# Antibody Fv variants against a bacterial glutaredoxin

A cysteine, the first of the Cys-Pro-Tyr-Cys motif that glutaredoxins use for thiol-disulfide exchange, marks the site addressed here on a bacterial glutaredoxin. The binder is an antibody Fv. All structures and effects described are computational predictions, and none has been checked by experiment.

Target sequence: MAEVIIYRTQYCPYCDMAKRLFREMEVPFEEIDITHDPEARAELIQRTGGKRTVPQIFINGTSVGGFTDVQALRRSGELDTMLATQ

Starting design: VH: EVQLVESGGGLVQPGGSLRLSCAASGFTLSDYTIHWVRQAPGKGLEWVAYIHAYVSHTYYADSVKGRFTISADTSKNTAYLQMNSLRAEDTAVYYCAREIKSDPGTYILDRALDYWGQGTLVTVSS VL: DIQMTQSPSSLSASVGDRVTITCRASQSISDDLAWYQQKPGKAPKLLIYSASSLQSGVPSRFSGSRSGTDFTLTISSLQPEDFATYYCQQSYTGKLTFGQGTKVEIK

Computed backbone of the complex, before any changes:
Amino acid sequence: MAEVIIYRTQYCPYCDMAKRLFREMEVPFEEIDITHDPEARAELIQRTGGKRTVPQIFINGTSVGGFTDVQALRRSGELDTMLATQ
Amino acid sequence: EVQLVESGGGLVQPGGSLRLSCAASGFTLSDYTIHWVRQAPGKGLEWVAYIHAYVSHTYYADSVKGRFTISADTSKNTAYLQMNSLRAEDTAVYYCAREIKSDPGTYILDRALDYWGQGTLVTVSS
Amino acid sequence: DIQMTQSPSSLSASVGDRVTITCRASQSISDDLAWYQQKPGKAPKLLIYSASSLQSGVPSRFSGSRSGTDFTLTISSLQPEDFATYYCQQSYTGKLTFGQGTKVEIK
């Protein structure tokens, strides 16, 4: 089962769209709410090489970007491949 | 070259309506959050509203909620501010501004405004 | 809502002076603070974002810093083109709030 992690804030429509995408695919995911968590926010920035945006989505530890990046991976078929790999 | 050009300001009576336009060039408007910020004569800056056209996400300052509507027409690369039930305290120069670059399909944690238009004056007076 | 208190409201300075403007947030806002310069009759111009990051094309004499909820804009050696009004702006919770402004005038 692939590990999917979504870094998000308390109010984030793109984050909700990403969650909906994975729910439609019946893929479980974990959310990390960074709204009031300076350590998680610093972790996000470090893991993405300096990005200060949400959502930031990780699949099996690999940074895949935000919602539109994941959507593009879904349209190309690459997302299914990543989710099937362990 | 990134540009934002406001238009549609003018003199209007209390209770009247105006529609402001913010024509964007040099970037795709739907990739960014667009803000309206106003400045009453001799006063400071007051945030009014923002829109992210791709996700149809809007948010309003309490002072304008229910009276103003922000919208966008992505085919014209233009944002709009429909202002209804105008009051004297709405008199201001209205700027549109672009939120600093974010990656596609994300929101930036720091909502700084990197490009501003020249502003359009709205005067609400009898 | 988060209040941003700027100080001073105005100051007089000479070319070459070191100028410091302070903005205090009413609660923690992390580094979600920007600084703008505005000249009369012109739109604001972004100087600093994320508390201390210099916007492209902005001279290096401008710098920003944070200590807790206190944010500082510093101009290391004031130039003739720096006489303007300066605003801070927070965006921590999604709403944008500006400070009341600091006018920098010729002494």

The prefixes H: and L: denote the antibody's heavy and light chains, and unprefixed residues belong to the target. Numbering is sequential along each chain rather than by an antibody scheme.

In the starting model, CDR-H3 forms main-chain hydrogen bonds with Arg52, Val54 and Phe67. CDR-H2 lies against Tyr11, Tyr14 and Met17, while CDR-L1 faces Arg41 and Arg52. Each candidate is made from the running best, initially this design, and compared with it.

## Candidate 1: H:Y107H/H:L109I

With H:Y107H/H:L109I, predicted binding is essentially unchanged. Both CDR-H3 positions retain their main-chain hydrogen bonds. The histidine adds contact with Cys12, Pro13 and Tyr14, while the isoleucine trades Arg41 for Thr9. These new contacts bring no net benefit, and neither change is kept.

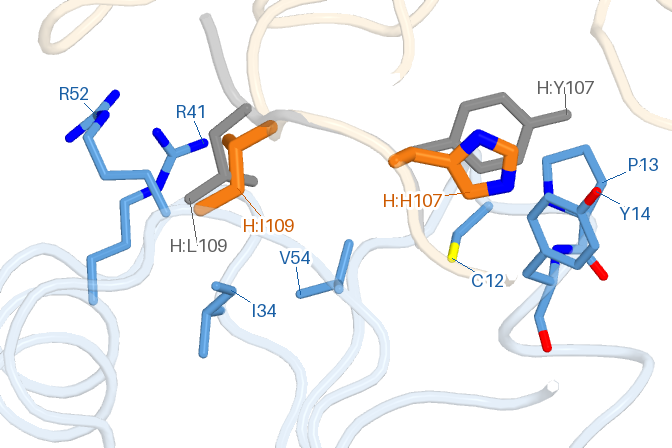
H:L109I/H:Y107H near Cys12, Tyr14, Ile34 and Val54, with old side chains gray, new ones orange and target residues blue. Throughout, dashed lines are the polar contacts of just the one model drawn; the description keeps to bonds found in a majority of the models.

## Candidate 2: H:D103S/L:D32G

H:D103S/L:D32G is expected to reduce affinity and is set aside. In the starting design, H:Asp103 forms a salt bridge with Lys51, and L:Asp32 pairs with Arg41 and Arg52. The variant cannot be placed reliably on the target, but losing carboxylates opposite this basic surface is a plausible cause.

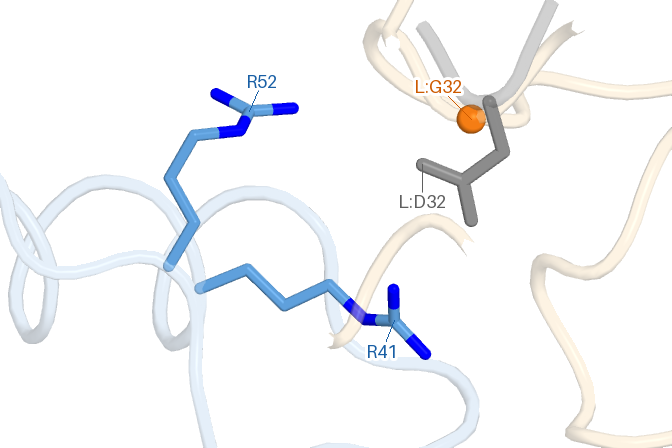
L:D32G beside Arg41 and Arg52.

## Candidate 3: H:L109W/L:D32Q

Predicted binding is reduced by H:L109W/L:D32Q, so the starting design stays. H:Leu109 sits among Ile34, Arg41, Arg52 and Val54, where an indole may be too bulky. Glutamine also removes the charge behind the L:Asp32 salt bridges. The new binding geometry is uncertain, and either change could be responsible.

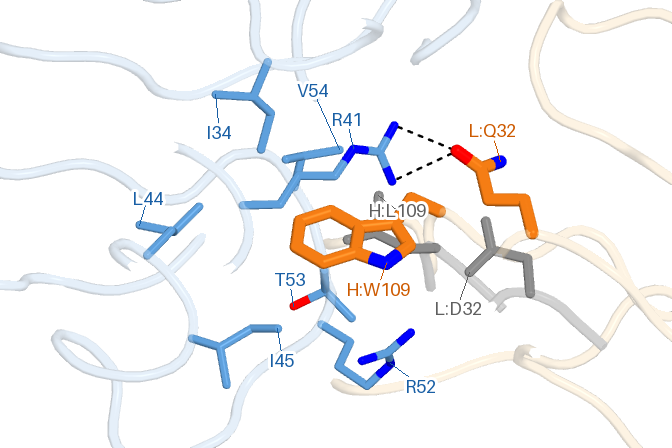
H:L109W/L:D32Q with Ile34, Arg41, Arg52 and Val54.

## Candidate 4: H:Y50S/H:T106G

The pair H:Y50S/H:T106G lowers expected affinity and is dropped. H:Tyr50 in CDR-H2 only grazes Tyr11, whereas H:Thr106 rests against Thr53 and Val54. Glycine would remove that side chain and might loosen CDR-H3, although no dependable structure shows this.

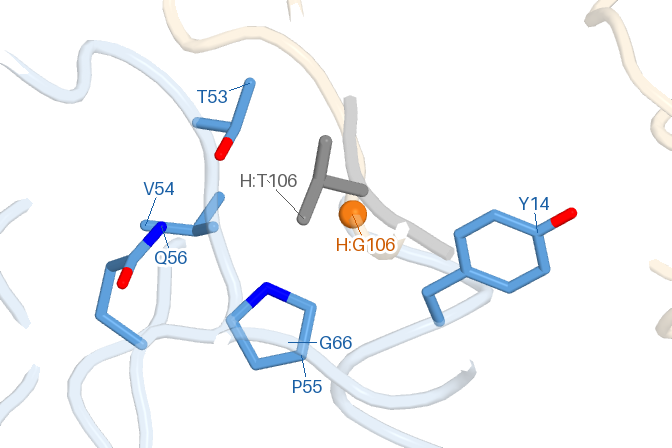
H:T106G near Tyr14, Thr53, Val54 and Pro55.

## Candidate 5: H:D103N/L:S50I

For H:D103N/L:S50I, predicted binding is reduced, and the running best stands. Asparagine keeps the shape of H:Asp103 but lacks the charge that pairs with Lys51. In CDR-L2, isoleucine adds hydrophobic bulk where serine just reaches Arg52. The complex is poorly defined, though the result agrees with candidate 2 in suggesting that the aspartate matters.

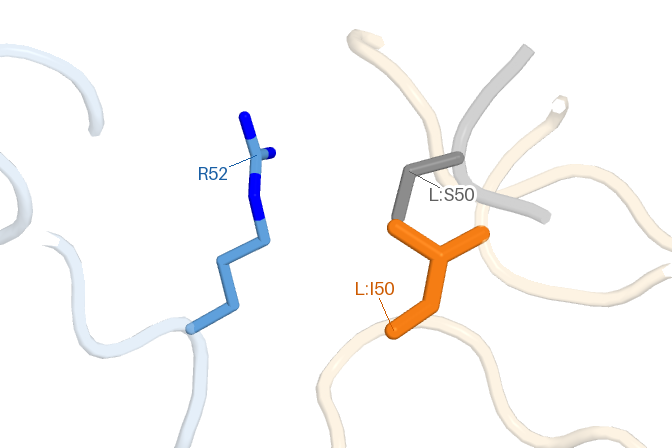
L:S50I beside Arg52.

## Candidate 6: H:Y107H/L:S30D

H:Y107H/L:S30D is expected to enhance affinity and becomes the running best. H:His107 retains the main-chain bond to Val54, fits against Cys12, Pro13 and Tyr14, and hydrogen-bonds to the Tyr14 backbone. In CDR-L1, the serine's hydrogen bond to Arg41 gives way to salt bridges with Arg41 and Arg52. L:Thr93 also gains contact with His36.

The histidine makes the same contacts in candidate 1 without a net gain. The added charge may therefore supply the benefit, or H:L109I may mask a contribution from histidine in the earlier pair.

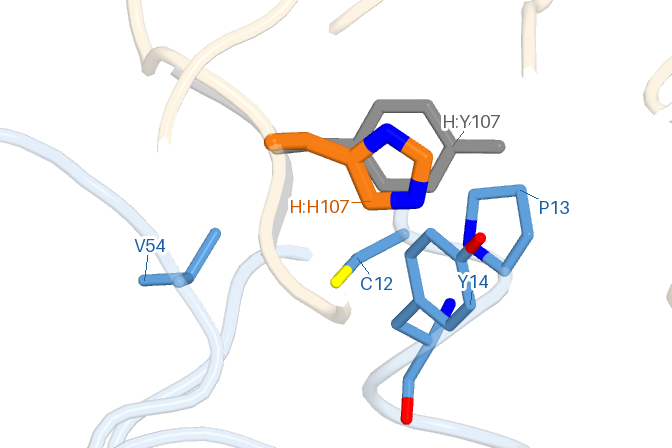
H:Y107H with Cys12, Pro13, Tyr14 and Val54.

## Candidate 7: H:H107Y/L:D32E

Combining the changes H:H107Y/L:D32E reduces predicted binding, and neither is adopted. The reversion replaces the compact ring next to Cys12 with a larger one, while glutamate lengthens the acid facing Arg41. Loss of the histidine contacts is a reasonable explanation, but the modelled arrangement is too uncertain to confirm it.

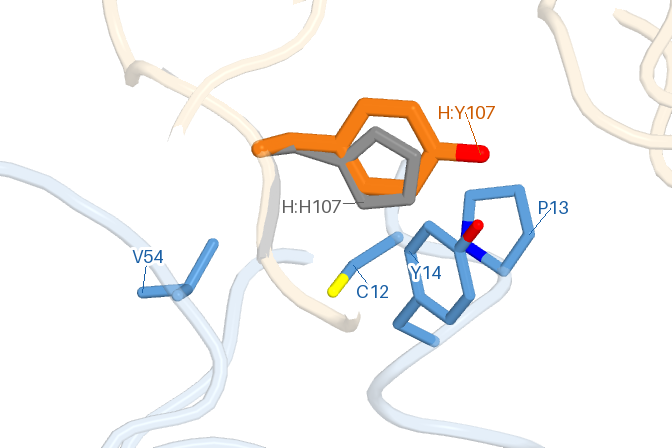
H:H107Y near Cys12, Pro13, Tyr14 and Val54.

## Candidate 8: H:S102V/H:T106I

H:S102V/H:T106I is expected to reduce affinity and is not retained. H:Ser102 lies at the edge of Thr53, and H:Thr106 contacts Thr53 and Val54. Both changes replace a hydroxyl-bearing residue with a larger nonpolar one. Crowding or lost polarity may disturb the loop, whose new position is unresolved.

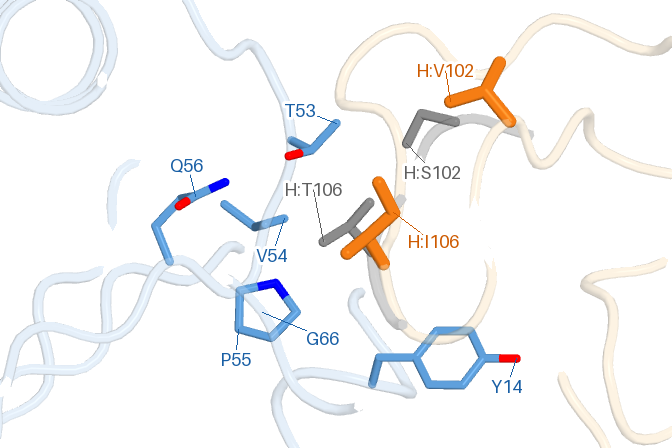
H:T106I/H:S102V with Tyr14, Thr53, Val54 and Pro55.

## Candidate 9: H:I108K/L:D32E

With H:I108K/L:D32E, predicted binding is greatly improved, and both changes carry forward. H:Ile108 only brushes Arg52 and Thr53, whereas the longer, flexible lysine settles against Thr53. L:Glu32 preserves the Arg41 salt bridge, and the L:Tyr92 backbone gains a hydrogen bond to that arginine. Meanwhile, Arg41 loses its contacts with H:Leu109 and L:Asp30.

These exchanges do not readily explain so large a gain. L:D32E also appears in candidate 7, which hints at a role for the lysine, but neither change is tested alone.

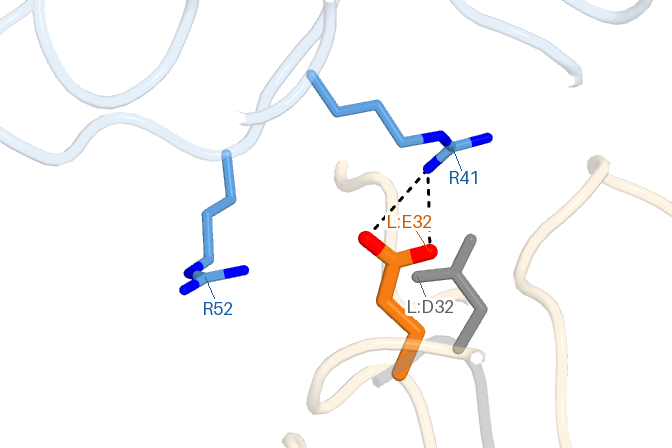
L:D32E beside Arg41 and Arg52.

## Candidate 10: H:H52E/H:K108L

H:H52E/H:K108L is expected to reduce affinity sharply and is discarded. H:His52 touches Pro13 and Tyr14, but glutamate retains only Pro13 and brings a charge to a largely nonpolar patch. Leucine still contacts Thr53, so any cost of removing the lysine is not evident from the contacts.

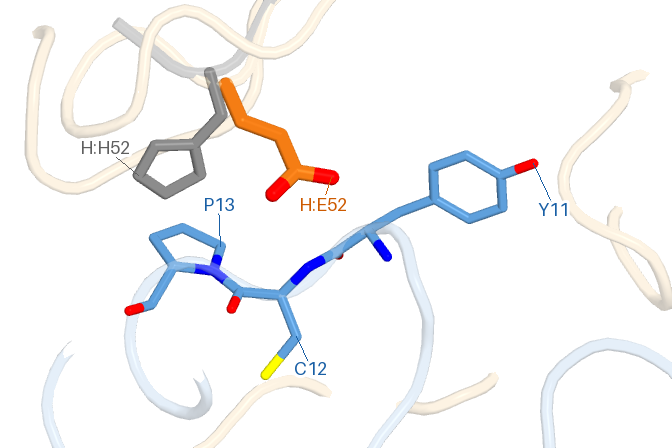
H:H52E near Tyr11, Cys12 and Pro13, with the previous binder superimposed on the new pose.

## Candidate 11: H:H57I/H:Y59Q

The CDR-H2 changes H:H57I/H:Y59Q reduce predicted binding, leaving the running best in place. Isoleucine maintains the histidine's contact with Pro13. Glutamine stays against Tyr11 but lacks the tyrosine's hydrogen bond to the Gln10 backbone. That loss may outweigh a bond regained between H:His107 and the Tyr14 backbone.

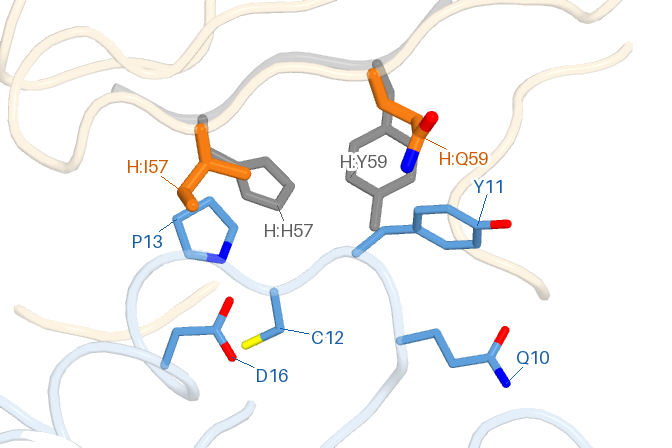
H:H57I/H:Y59Q with Gln10, Tyr11, Pro13 and Asp16.

## Candidate 12: H:Y50Q/H:H52N

Predicted binding is improved by H:Y50Q/H:H52N, which becomes the running best. H:Gln50 turns a marginal contact with Tyr11 into a hydrogen bond to its backbone. H:Asn52 remains against Pro13 and Tyr14 and adds a hydrogen bond to the latter. Neutral amides seem to suit this surface, offering polar partners without a charge to bury.

Nearby, the framework residue H:Trp47 meets Tyr11, H:Tyr54 hydrogen-bonds to Gln71, and H:His57 does so to Asp16. In exchange, H:Tyr54 leaves Tyr14 and H:Val55 leaves Pro13.

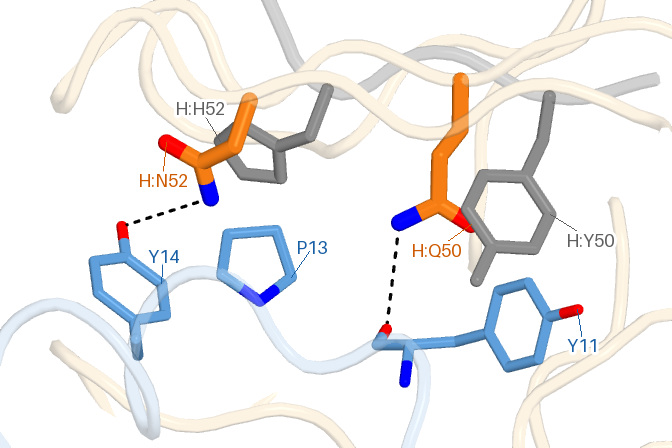
H:H52N/H:Y50Q beside Tyr11, Pro13 and Tyr14.

## Candidate 13: H:L109I/L:G94T

Expected affinity falls steeply with H:L109I/L:G94T, and the pair is dropped. H:Leu109 nestles against Ile34, Arg52 and Val54, while L:Gly94 in CDR-L3 skirts Gln10 and Tyr11. No reliable complex emerges. Because H:L109I is tolerated in candidate 1, threonine may be the larger problem, crowding the site or restricting the loop, although the backgrounds differ.

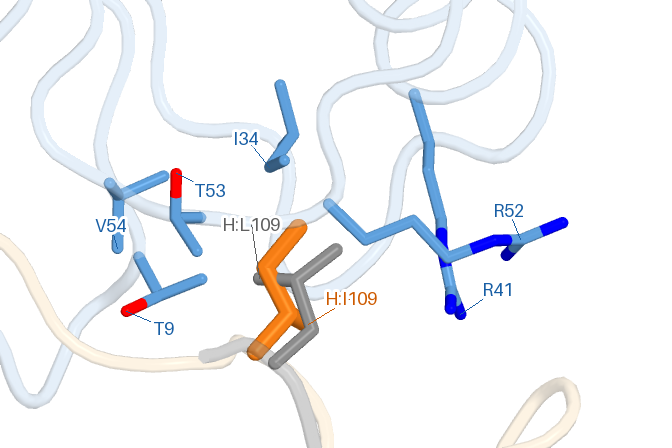
H:L109I among Thr9, Ile34, Arg52 and Val54.

## Candidate 14: H:P104F/H:R111H

For H:P104F/H:R111H, predicted binding is strongly reduced, and neither CDR-H3 change is kept. Phenylalanine preserves the backbone hydrogen bond to Thr68 and adds contact with it. The shorter histidine loses the arginine's bond to the Tyr11 backbone and finds no stable partner. The H:Gln50 and H:Asn52 hydrogen bonds and the H:Trp47 contact also disappear. H:Arg111 may support this network, though removing proline could also reshape the loop.

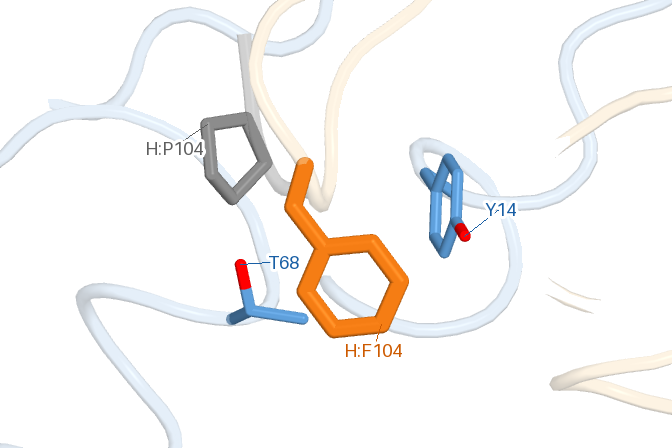
H:P104F near Tyr14 and Thr68.

## Candidate 15: H:Y54I/H:Y59Q

H:Y54I/H:Y59Q is expected to reduce affinity and is not adopted. Isoleucine exchanges the Gln71 hydrogen bond for contact with Tyr14. Glutamine keeps Tyr11 but gives up Cys12, Pro13 and a hydrogen bond to Asp16. H:Asn52 and H:His57 lose their hydrogen bonds too. Restored contacts of H:Val55 with Pro13 and L:Asp30 with Arg52 apparently do not compensate.

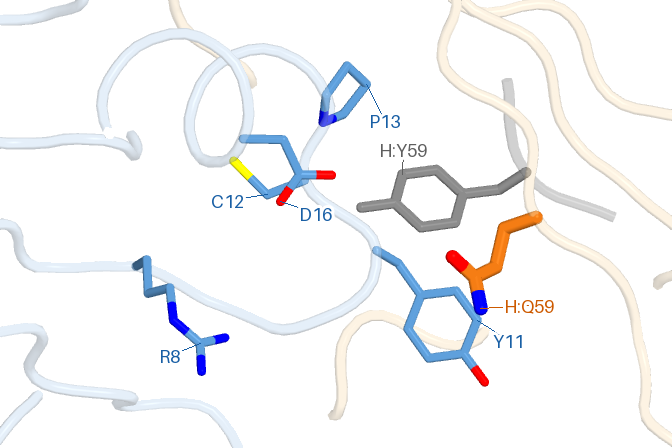
H:Y59Q with Tyr11, Cys12, Pro13 and Asp16.

## Final design and site preferences

Candidate 12 is the best design overall, with predicted binding greatly improved over the start. It carries H:Y50Q/H:H52N/H:Y107H/H:I108K/L:S30D/L:D32E, and its interface is modelled with confidence.

Final design: VH: EVQLVESGGGLVQPGGSLRLSCAASGFTLSDYTIHWVRQAPGKGLEWVAQINAYVSHTYYADSVKGRFTISADTSKNTAYLQMNSLRAEDTAVYYCAREIKSDPGTHKLDRALDYWGQGTLVTVSS VL: DIQMTQSPSSLSASVGDRVTITCRASQSIDDELAWYQQKPGKAPKLLIYSASSLQSGVPSRFSGSRSGTDFTLTISSLQPEDFATYYCQQSYTGKLTFGQGTKVEIK

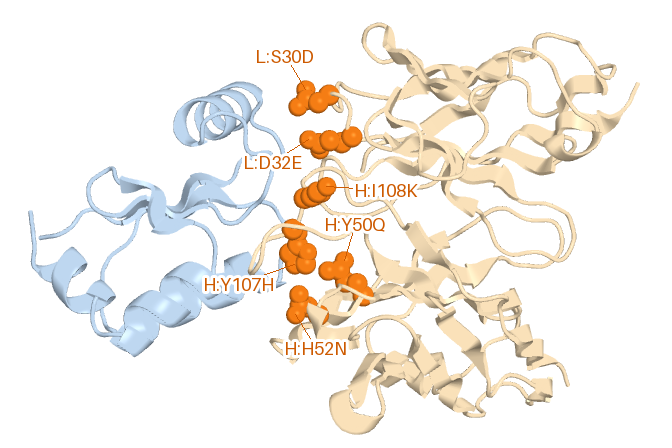
The whole final complex, with the target pale blue, the binder pale orange and side chains that differ from the start as orange spheres.

The predictions favor a CDR-H3 whose backbone bonds to Arg52, Val54, Phe67 and Thr68. Its preferred side chains are compact H:His107 beside Cys12, small polar H:Thr106 and flexible H:Lys108 against Thr53, and aliphatic H:Leu109 against Ile34 and Val54. Acids suit the basic surface, with H:Asp103 facing Lys51 and L:Glu32 facing Arg41 alongside L:Tyr92. The role of L:Asp30 is less certain, since its salt bridges are absent from the final model.

From Tyr11 to Asp16, the models favor hydrogen-bonding side chains: the amides H:Gln50 and H:Asn52, the polar rings H:His57 and H:Tyr59, and the long H:Arg111. They argue against neutralizing the acids, shortening H:Tyr59 or H:Arg111, placing an acid beside Pro13, or enlarging H:Thr106, H:Leu109 or L:Gly94. Because every candidate combines two changes, each single-position preference remains an inference.